# Mutations in an antibody Fv against a Nocardia jiangxiensis alpha/beta fold hydrolase

Target, an alpha/beta fold hydrolase from Nocardia jiangxiensis (possibly a single domain): MRFVLVHGGFHGAWCWGRTISELRQLGHDAIAIDLPGHGDRRDQRSTLSDRRDAIVEAVEPGDVLVGHSSGGYDITVAADVIPELLRHLVYLAASLPLEGRTLLEATGGALRVKRAMDRSRT

Starting Fv, numbered sequentially along each chain: VH: QVQLVQSGAEVKKPGASVKVSCKASGYPFKYRTMHWVRQAPGQGLEWMGTIIIVFNKPNYAQKFQGRVSMTRDTSTSTVYMELSSLRYEDTAVYYCARLHNLFVKPPTSVSPNLNSYWGQGTLVTVSS VL: QSVLTQPASVSGSPGQSITISCTGTSSNPGIINYVSWYQQHPGKAPKLMIYEVSKRASGVSSRFSGSKSGNTASLTISGLQAEDEADYYCFSSLNNDTYVFGGGTKLTVL

This is the structural model for those sequences.
Amino acid sequence: MRFVLVHGGFHGAWCWGRTISELRQLGHDAIAIDLPGHGDRRDQRSTLSDRRDAIVEAVEPGDVLVGHSSGGYDITVAADVIPELLRHLVYLAASLPLEGRTLLEATGGALRVKRAMDRSRT
Amino acid sequence: QVQLVQSGAEVKKPGASVKVSCKASGYPFKYRTMHWVRQAPGQGLEWMGTIIIVFNKPNYAQKFQGRVSMTRDTSTSTVYMELSSLRYEDTAVYYCARLHNLFVKPPTSVSPNLNSYWGQGTLVTVSS
Amino acid sequence: QSVLTQPASVSGSPGQSITISCTGTSSNPGIINYVSWYQQHPGKAPKLMIYEVSKRASGVSSRFSGSKSGNTASLTISGLQAEDEADYYCFSSLNNDTYVFGGGTKLTVL
């Protein structure tokens, strides 16, 4: 599976390094994205549409879309537009950094796999 | 392989319109942004605009606002750029391009190659 | 005038190093943080050389490097070769919706 990792507020793609490494060790792929208005891009305009568009352009068919904290709102808005592309939609409230295995089993917050079928549950 | 194939060269009179097509293959066309860039003879590259294909959402450089229209047809994987009220200064080669996504961090082992892909260019000549 | 300013031309001899600058304006803070560099030979489409200021595109020689300092990005070409003679453009986002090329720099190899 390929994972598209969307950070929360005050974060950027940099927060996913360990998670990406562990997902790859488990035979999966992952990319992280920076949302507009965050990190080194904090001076860029960051409307809801801007963040939605950034997520949509990164997604490929069959992807798992992961949102941490406020990134959960952004992945929800993106999923409304491209639901047919997504295998799973994963909501993380847990602190980072996060192990790849723990990503599907995340603790310390409200993990929601409500719209996505977690194929690893089998 | 990513391919962008543009319509052929055109000769137009001042005040006319031109519509250039760009047919894409080899990538998920619907879910990517297409850029249009032109280059007048002996001059630099000029960004004209984008279209976000899935939303049919164009964004234009201020210089072209009101004269340019970017559209797409997802059933044929084709993007169109129409420039109206043509002037002699609009004589240029027009490129469609799929440029590197500035917001995506380095790809994983199965991610797309970080490169740009350009059409062959379409020469539009404006003359009387 | 572009919001990304480049010198019109630079020149160097085979084996030398040269640097091409790309300077943003104060009204577009952070514009150079996303700078990409394109090479264009006559009659050909541009080729991506450098992205995210300093990262080489796939298949690009290690003779090409990028850096930034303040509000200026730089493309450095070491060990100049005749095939490096081309036009070079910096490219970045003005915001999420719009983009800009620098004015271009003609590199002549003497």

All structures and binding effects described here were computed, not measured.

## Trial 1: VH K105→S

Judged against the starting design, the VH K105→S variant's predicted hold on the target was neither firmer nor looser. The CDR-H3 lysine had rested against target A13 and formed a salt bridge with target D34. Serine lost both but kept the backbone hydrogen bond to target A32, suggesting that the main chain mattered more here than the charge. Lysine was retained.

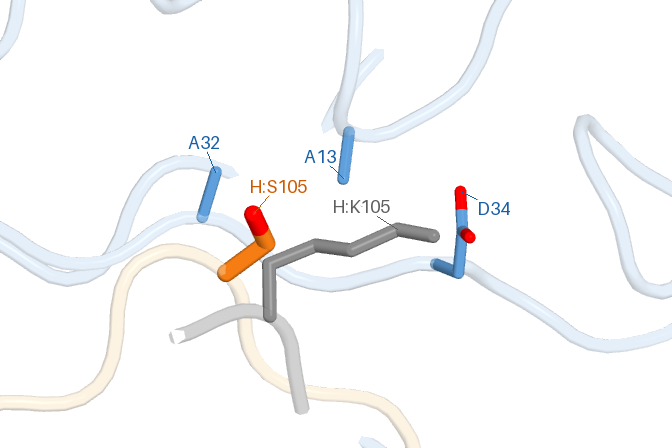
VH K105→S near target A13, A32 and D34, with the old side chain in gray, the new one in orange and target residues in blue. These views use one predicted model apiece and draw its polar contacts as dashes; the text goes by what most predictions agree on, which may be fewer bonds.

## Trial 2: VH K57→N and V104→F

Together, VH K57→N and V104→F seemed to hurt predicted binding severely. In CDR-H2, K57 had paired with target D53, while V104 in CDR-H3 had lain against target I31 and A58. The variant could not be placed reliably, so its contacts were unknown. Loss of the charge or crowding by the ring could have been responsible, and both mutations were discarded.

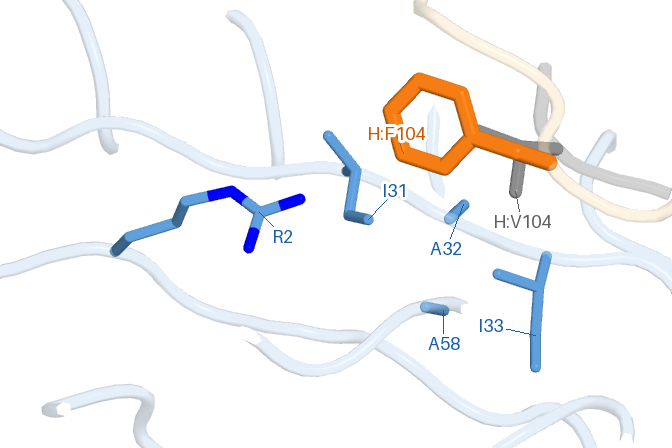
VH V104→F with target I31, A32, I33 and A58.

## Trial 3: VH F103→L, VH S111→D and VL Y34→G

Against the running best, the variant with VH F103→L, VH S111→D and VL Y34→G lost heavily on predicted affinity. VH F103 had leaned on target R41 and bonded through its backbone to target D34. VL Y34, in CDR-L1, had touched target D40, and VH S111 had only grazed target R2. No dependable complex emerged. Removing both aromatic rings may have left this target loop unsupported, but the effects could not be separated, and the set was dropped.

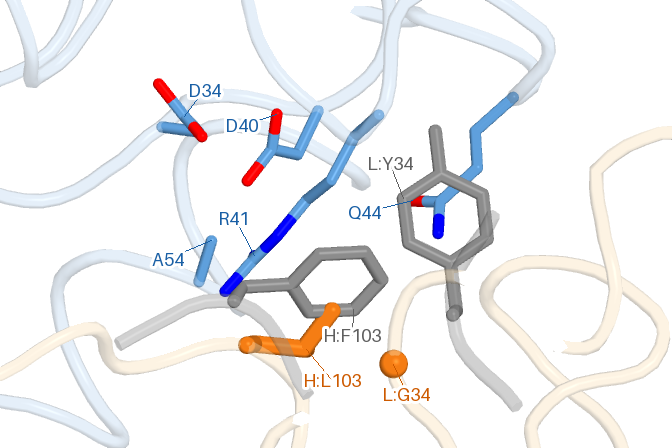
VH F103→L and VL Y34→G with target D34, D40 and R41.

## Trial 4: VH P112→D

Relative to the running best, VH P112→D gave a firmer predicted hold. The CDR-H3 proline had scarcely reached target E60, whereas aspartate hydrogen-bonded to it through the backbone. Proline lacks an amide hydrogen, so replacing it plausibly enabled this bond, despite bringing like charges together. VH N113 also met target A58, and VL N33 bonded to the backbone of target D40, while VH R32 lost its salt bridge to target E60. The mutation was carried forward.

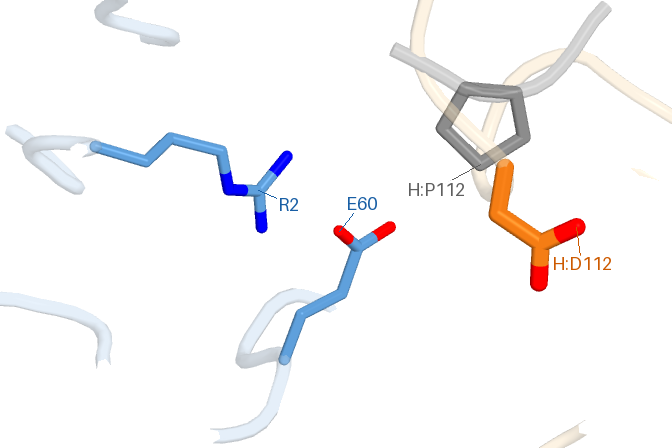
VH P112→D with target R2 and E60.

## Trial 5: VH V104→I and P106→Y

The pair VH V104→I and P106→Y appeared to help modelled binding. Both original CDR-H3 residues had contacted I31 on a target strand. Isoleucine kept that contact and extended to target A58. Tyrosine instead reached target G17 and helical I20, and its backbone bonded to target R24. Wider coverage of nonpolar surface may explain the gain, although neither mutation was tested alone. Both entered the running best.

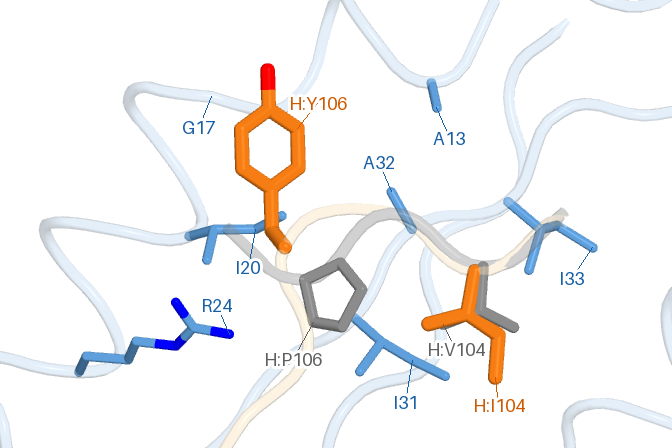
VH P106→Y and V104→I with target G17, I20, R24 and I31.

## Trial 6: VH Y106→F and S111→W

The variant with VH Y106→F and S111→W roughly tied with the running best on predicted affinity. Phenylalanine preserved the tyrosine's contacts and added target W14 and A32. Tryptophan exchanged the serine's hydrogen bond to target R2 for one to target D29, and spread over target R2 and D29 to I31. Meanwhile, VH I104 lost target A58 and VH N113 lost its bond to target R2. These losses may have offset the added surface, and neither mutation was kept.

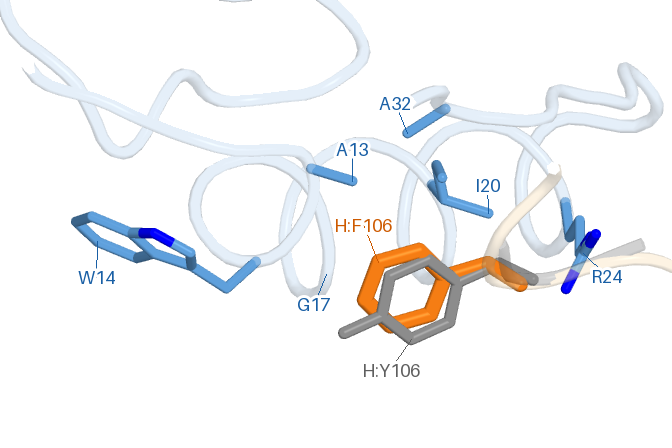
VH Y106→F with target W14, G17, I20, R24 and A32.

## Trial 7: VH K57→R and F103→E

With VH K57→R and F103→E, the predicted hold was far looser than that of the running best. Arginine preserved the salt bridge to target D53 but came close to the positive target R52. Glutamate stayed against target R41 and formed a salt bridge with it, while VH Y106 lost target G17 and its bond to target R24. The new ion pair may have been a poor substitute for an aromatic face, or the arginine may have been repelled. Both were rejected.

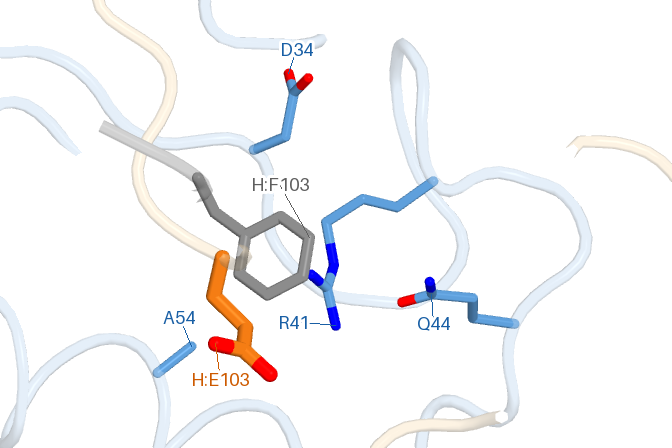
VH F103→E with target D34, R41, Q44 and A54.

## Trial 8: VH Y31→K and T33→P

In CDR-H1, VH Y31→K and T33→P seemed to weaken computed binding. Tyrosine had covered target I82, E84 and L85 and hydrogen-bonded to E84. Lysine left that patch for target P61 and a salt bridge with target E60. Proline still touched target E57 but lacked the threonine's side-chain and backbone hydrogen bonds to it, and VH R32 lost its bond to target V59. The salt bridge apparently could not compensate, and the running best stood.

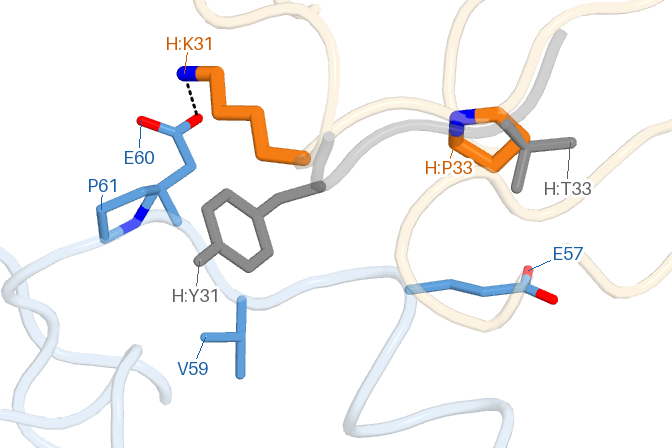
VH Y31→K and T33→P with target E57, V59, E60 and P61, the old binder overlaid on the new pose.

## Trial 9: VH T108→S

Against the running best, VH T108→S was about level on predicted affinity. This CDR-H3 position went from resting against target D29 to hydrogen-bonding with it, and VH Y106 gained contact with target A32. The threonine methyl group therefore seemed dispensable, but with no clear gain the mutation was not adopted.

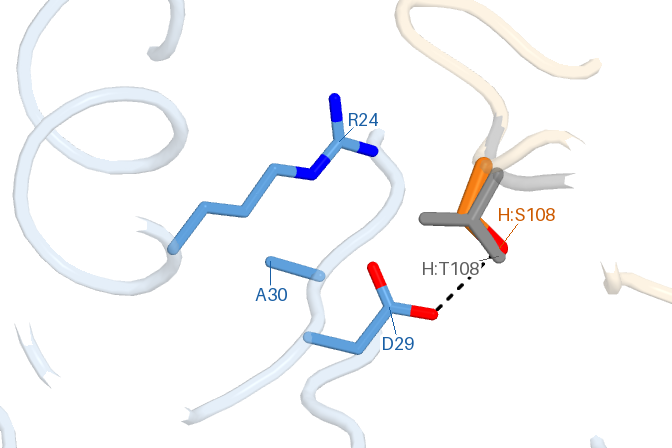
VH T108→S with target R24, D29 and A30.

## Trial 10: VH F103→N, V110→L and S111→G

Judged against the running best, the VH F103→N, V110→L and S111→G variant was expected to hold the target more loosely. Asparagine kept contact with target R41, hydrogen-bonded to it, touched target A54 and paired with the backbone of target D34. Leucine, replacing a valine with no stable contact, merely brushed target R24 and D29. Glycine gave up the serine's bond to target R2, and bonds from VH N113 to target R2 and VH Y106 to target R24 also disappeared. Loss of the ring or greater CDR-H3 flexibility may have outweighed the new contacts. None was kept.

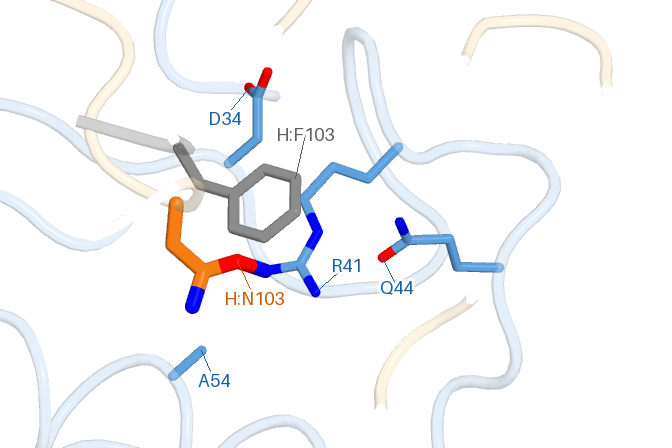
VH F103→N with target D34, R41, Q44 and A54.

## Trial 11: VH T108→I and VL P29→R

VH T108→I with VL P29→R seemed to matter little for predicted binding. Isoleucine left target D29 and only skimmed target R24. In CDR-L1, arginine remained as marginal to target D43 as proline had been, forming no salt bridge. Both positions appeared tolerant, and the running best was unchanged.

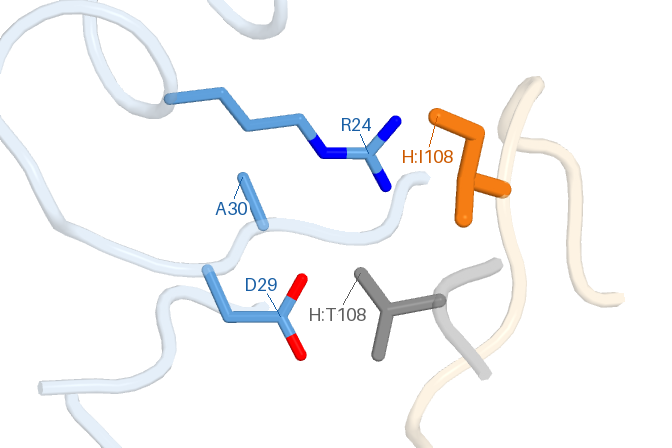
VH T108→I with target R24, D29 and A30.

## Trial 12: VH V54→F, VH P107→S and VL N95→S

The variant with VH V54→F, VH P107→S and VL N95→S beat the running best on predicted affinity. In CDR-H2, phenylalanine extended the valine's contact with target V81 to target I82, although VH F55 lost V81. VH S107 gave up the proline's backbone bond to target R24, and neighboring Y106 shifted from target G17 and R24 toward A13 and W14. VL position 95 remained at the fringe of target Q44. Better hydrophobic coverage was a plausible cause, though no single mutation could be credited. All three were carried forward.

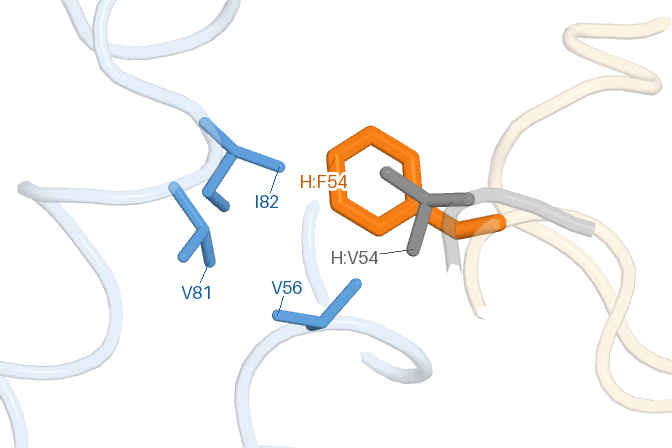
VH V54→F with target V56, V81 and I82.

## Trial 13: VL N96→A

Compared with the running best, VL N96→A tightened the predicted hold. The CDR-L3 asparagine had touched target R45 and hydrogen-bonded to its backbone, and alanine kept only the touch. Elsewhere, VH I52 regained target D53 and VH F55 regained target V81. The smaller residue may have let CDR-H2 settle closer, since the local contacts did not explain the gain. Alanine was retained.

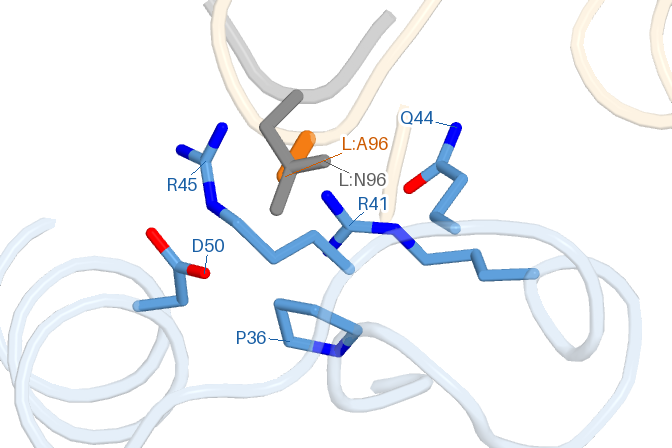
VL N96→A with target P36, Q44, R45 and D50.

## Trial 14: VL N33→S and Y34→R

VL N33→S and Y34→R together appeared to strengthen modelled binding. Serine touched target D40, as asparagine had. Tyrosine had lain against target D34, D40 and R41 and hydrogen-bonded to D34. Arginine instead bonded to the backbone of target D40, formed a salt bridge with target D43 and contacted target Q44. VH K105 also reached target D40. A positive side chain probably suited this aspartate-rich loop, although its effect was not isolated. Both mutations were kept.

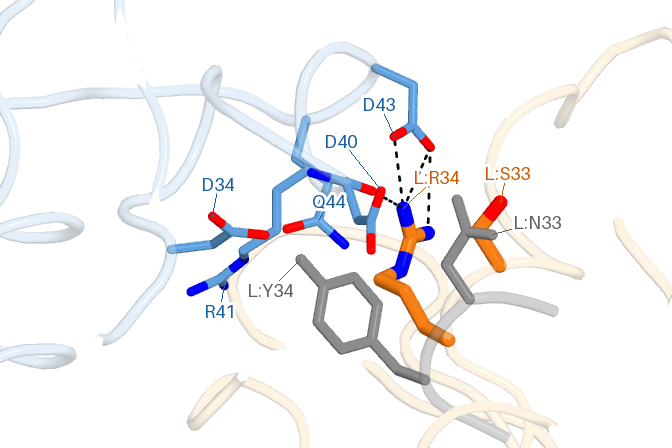
VL Y34→R and N33→S with target D34, D40, R41, D43 and Q44.

## Final design

The overall best design came from trial 14 and was predicted to bind far better than the start, with a confidently modelled interface. It carried VH V54→F, V104→I, P106→Y, P107→S and P112→D, and VL N33→S, Y34→R, N95→S and N96→A.

Final sequence: VH: QVQLVQSGAEVKKPGASVKVSCKASGYPFKYRTMHWVRQAPGQGLEWMGTIIIFFNKPNYAQKFQGRVSMTRDTSTSTVYMELSSLRYEDTAVYYCARLHNLFIKYSTSVSDNLNSYWGQGTLVTVSS VL: QSVLTQPASVSGSPGQSITISCTGTSSNPGIISRVSWYQQHPGKAPKLMIYEVSKRASGVSSRFSGSKSGNTASLTISGLQAEDEADYYCFSSLSADTYVFGGGTKLTVL

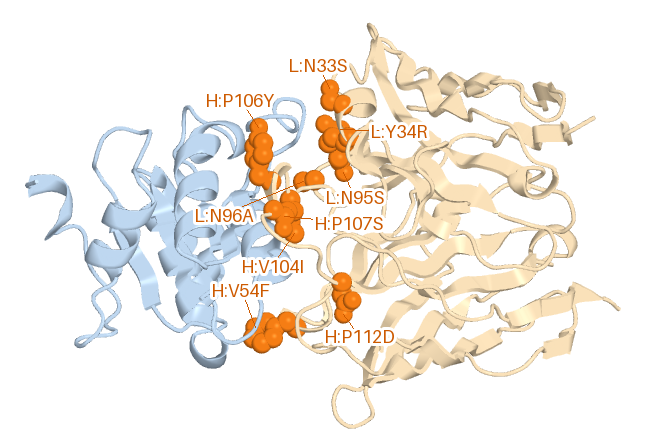
The final complex, with the target in pale blue, the binder in pale orange and side chains that differ from the start as orange spheres.

## What the predictions favor for this target

The predictions favored aromatic side chains over the target's nonpolar patches: VH Y31, F54 and F55 across target V56, V81, I82 and L85, and tyrosine or phenylalanine at VH 106 against target A13, W14 and I20. CDR-H3 also paired its backbone with target A30, A32 and D34, with aliphatic VH I104 on target I31 and aromatic VH F103 on target R41. A non-proline residue at VH 112 and a small one at VL 96 each improved predicted binding alone.

Around these contacts, the favored design placed hydrogen-bonding VH T33 at target E57, VH K57 at target D53, VL R34 at target D43 and VL D97 at target R45. VH 105 and 108 tolerated substitution.

The predictions argued against replacing VH F103, VH K57 or the VH Y31 and T33 pair, and against a ring at VH 104 or glycine at VL 34, though all were tested only in combination. Trading an aromatic contact for a salt bridge with target R41 or E60 accompanied weaker predicted binding, so a new ion pair alone was no reason to expect improvement.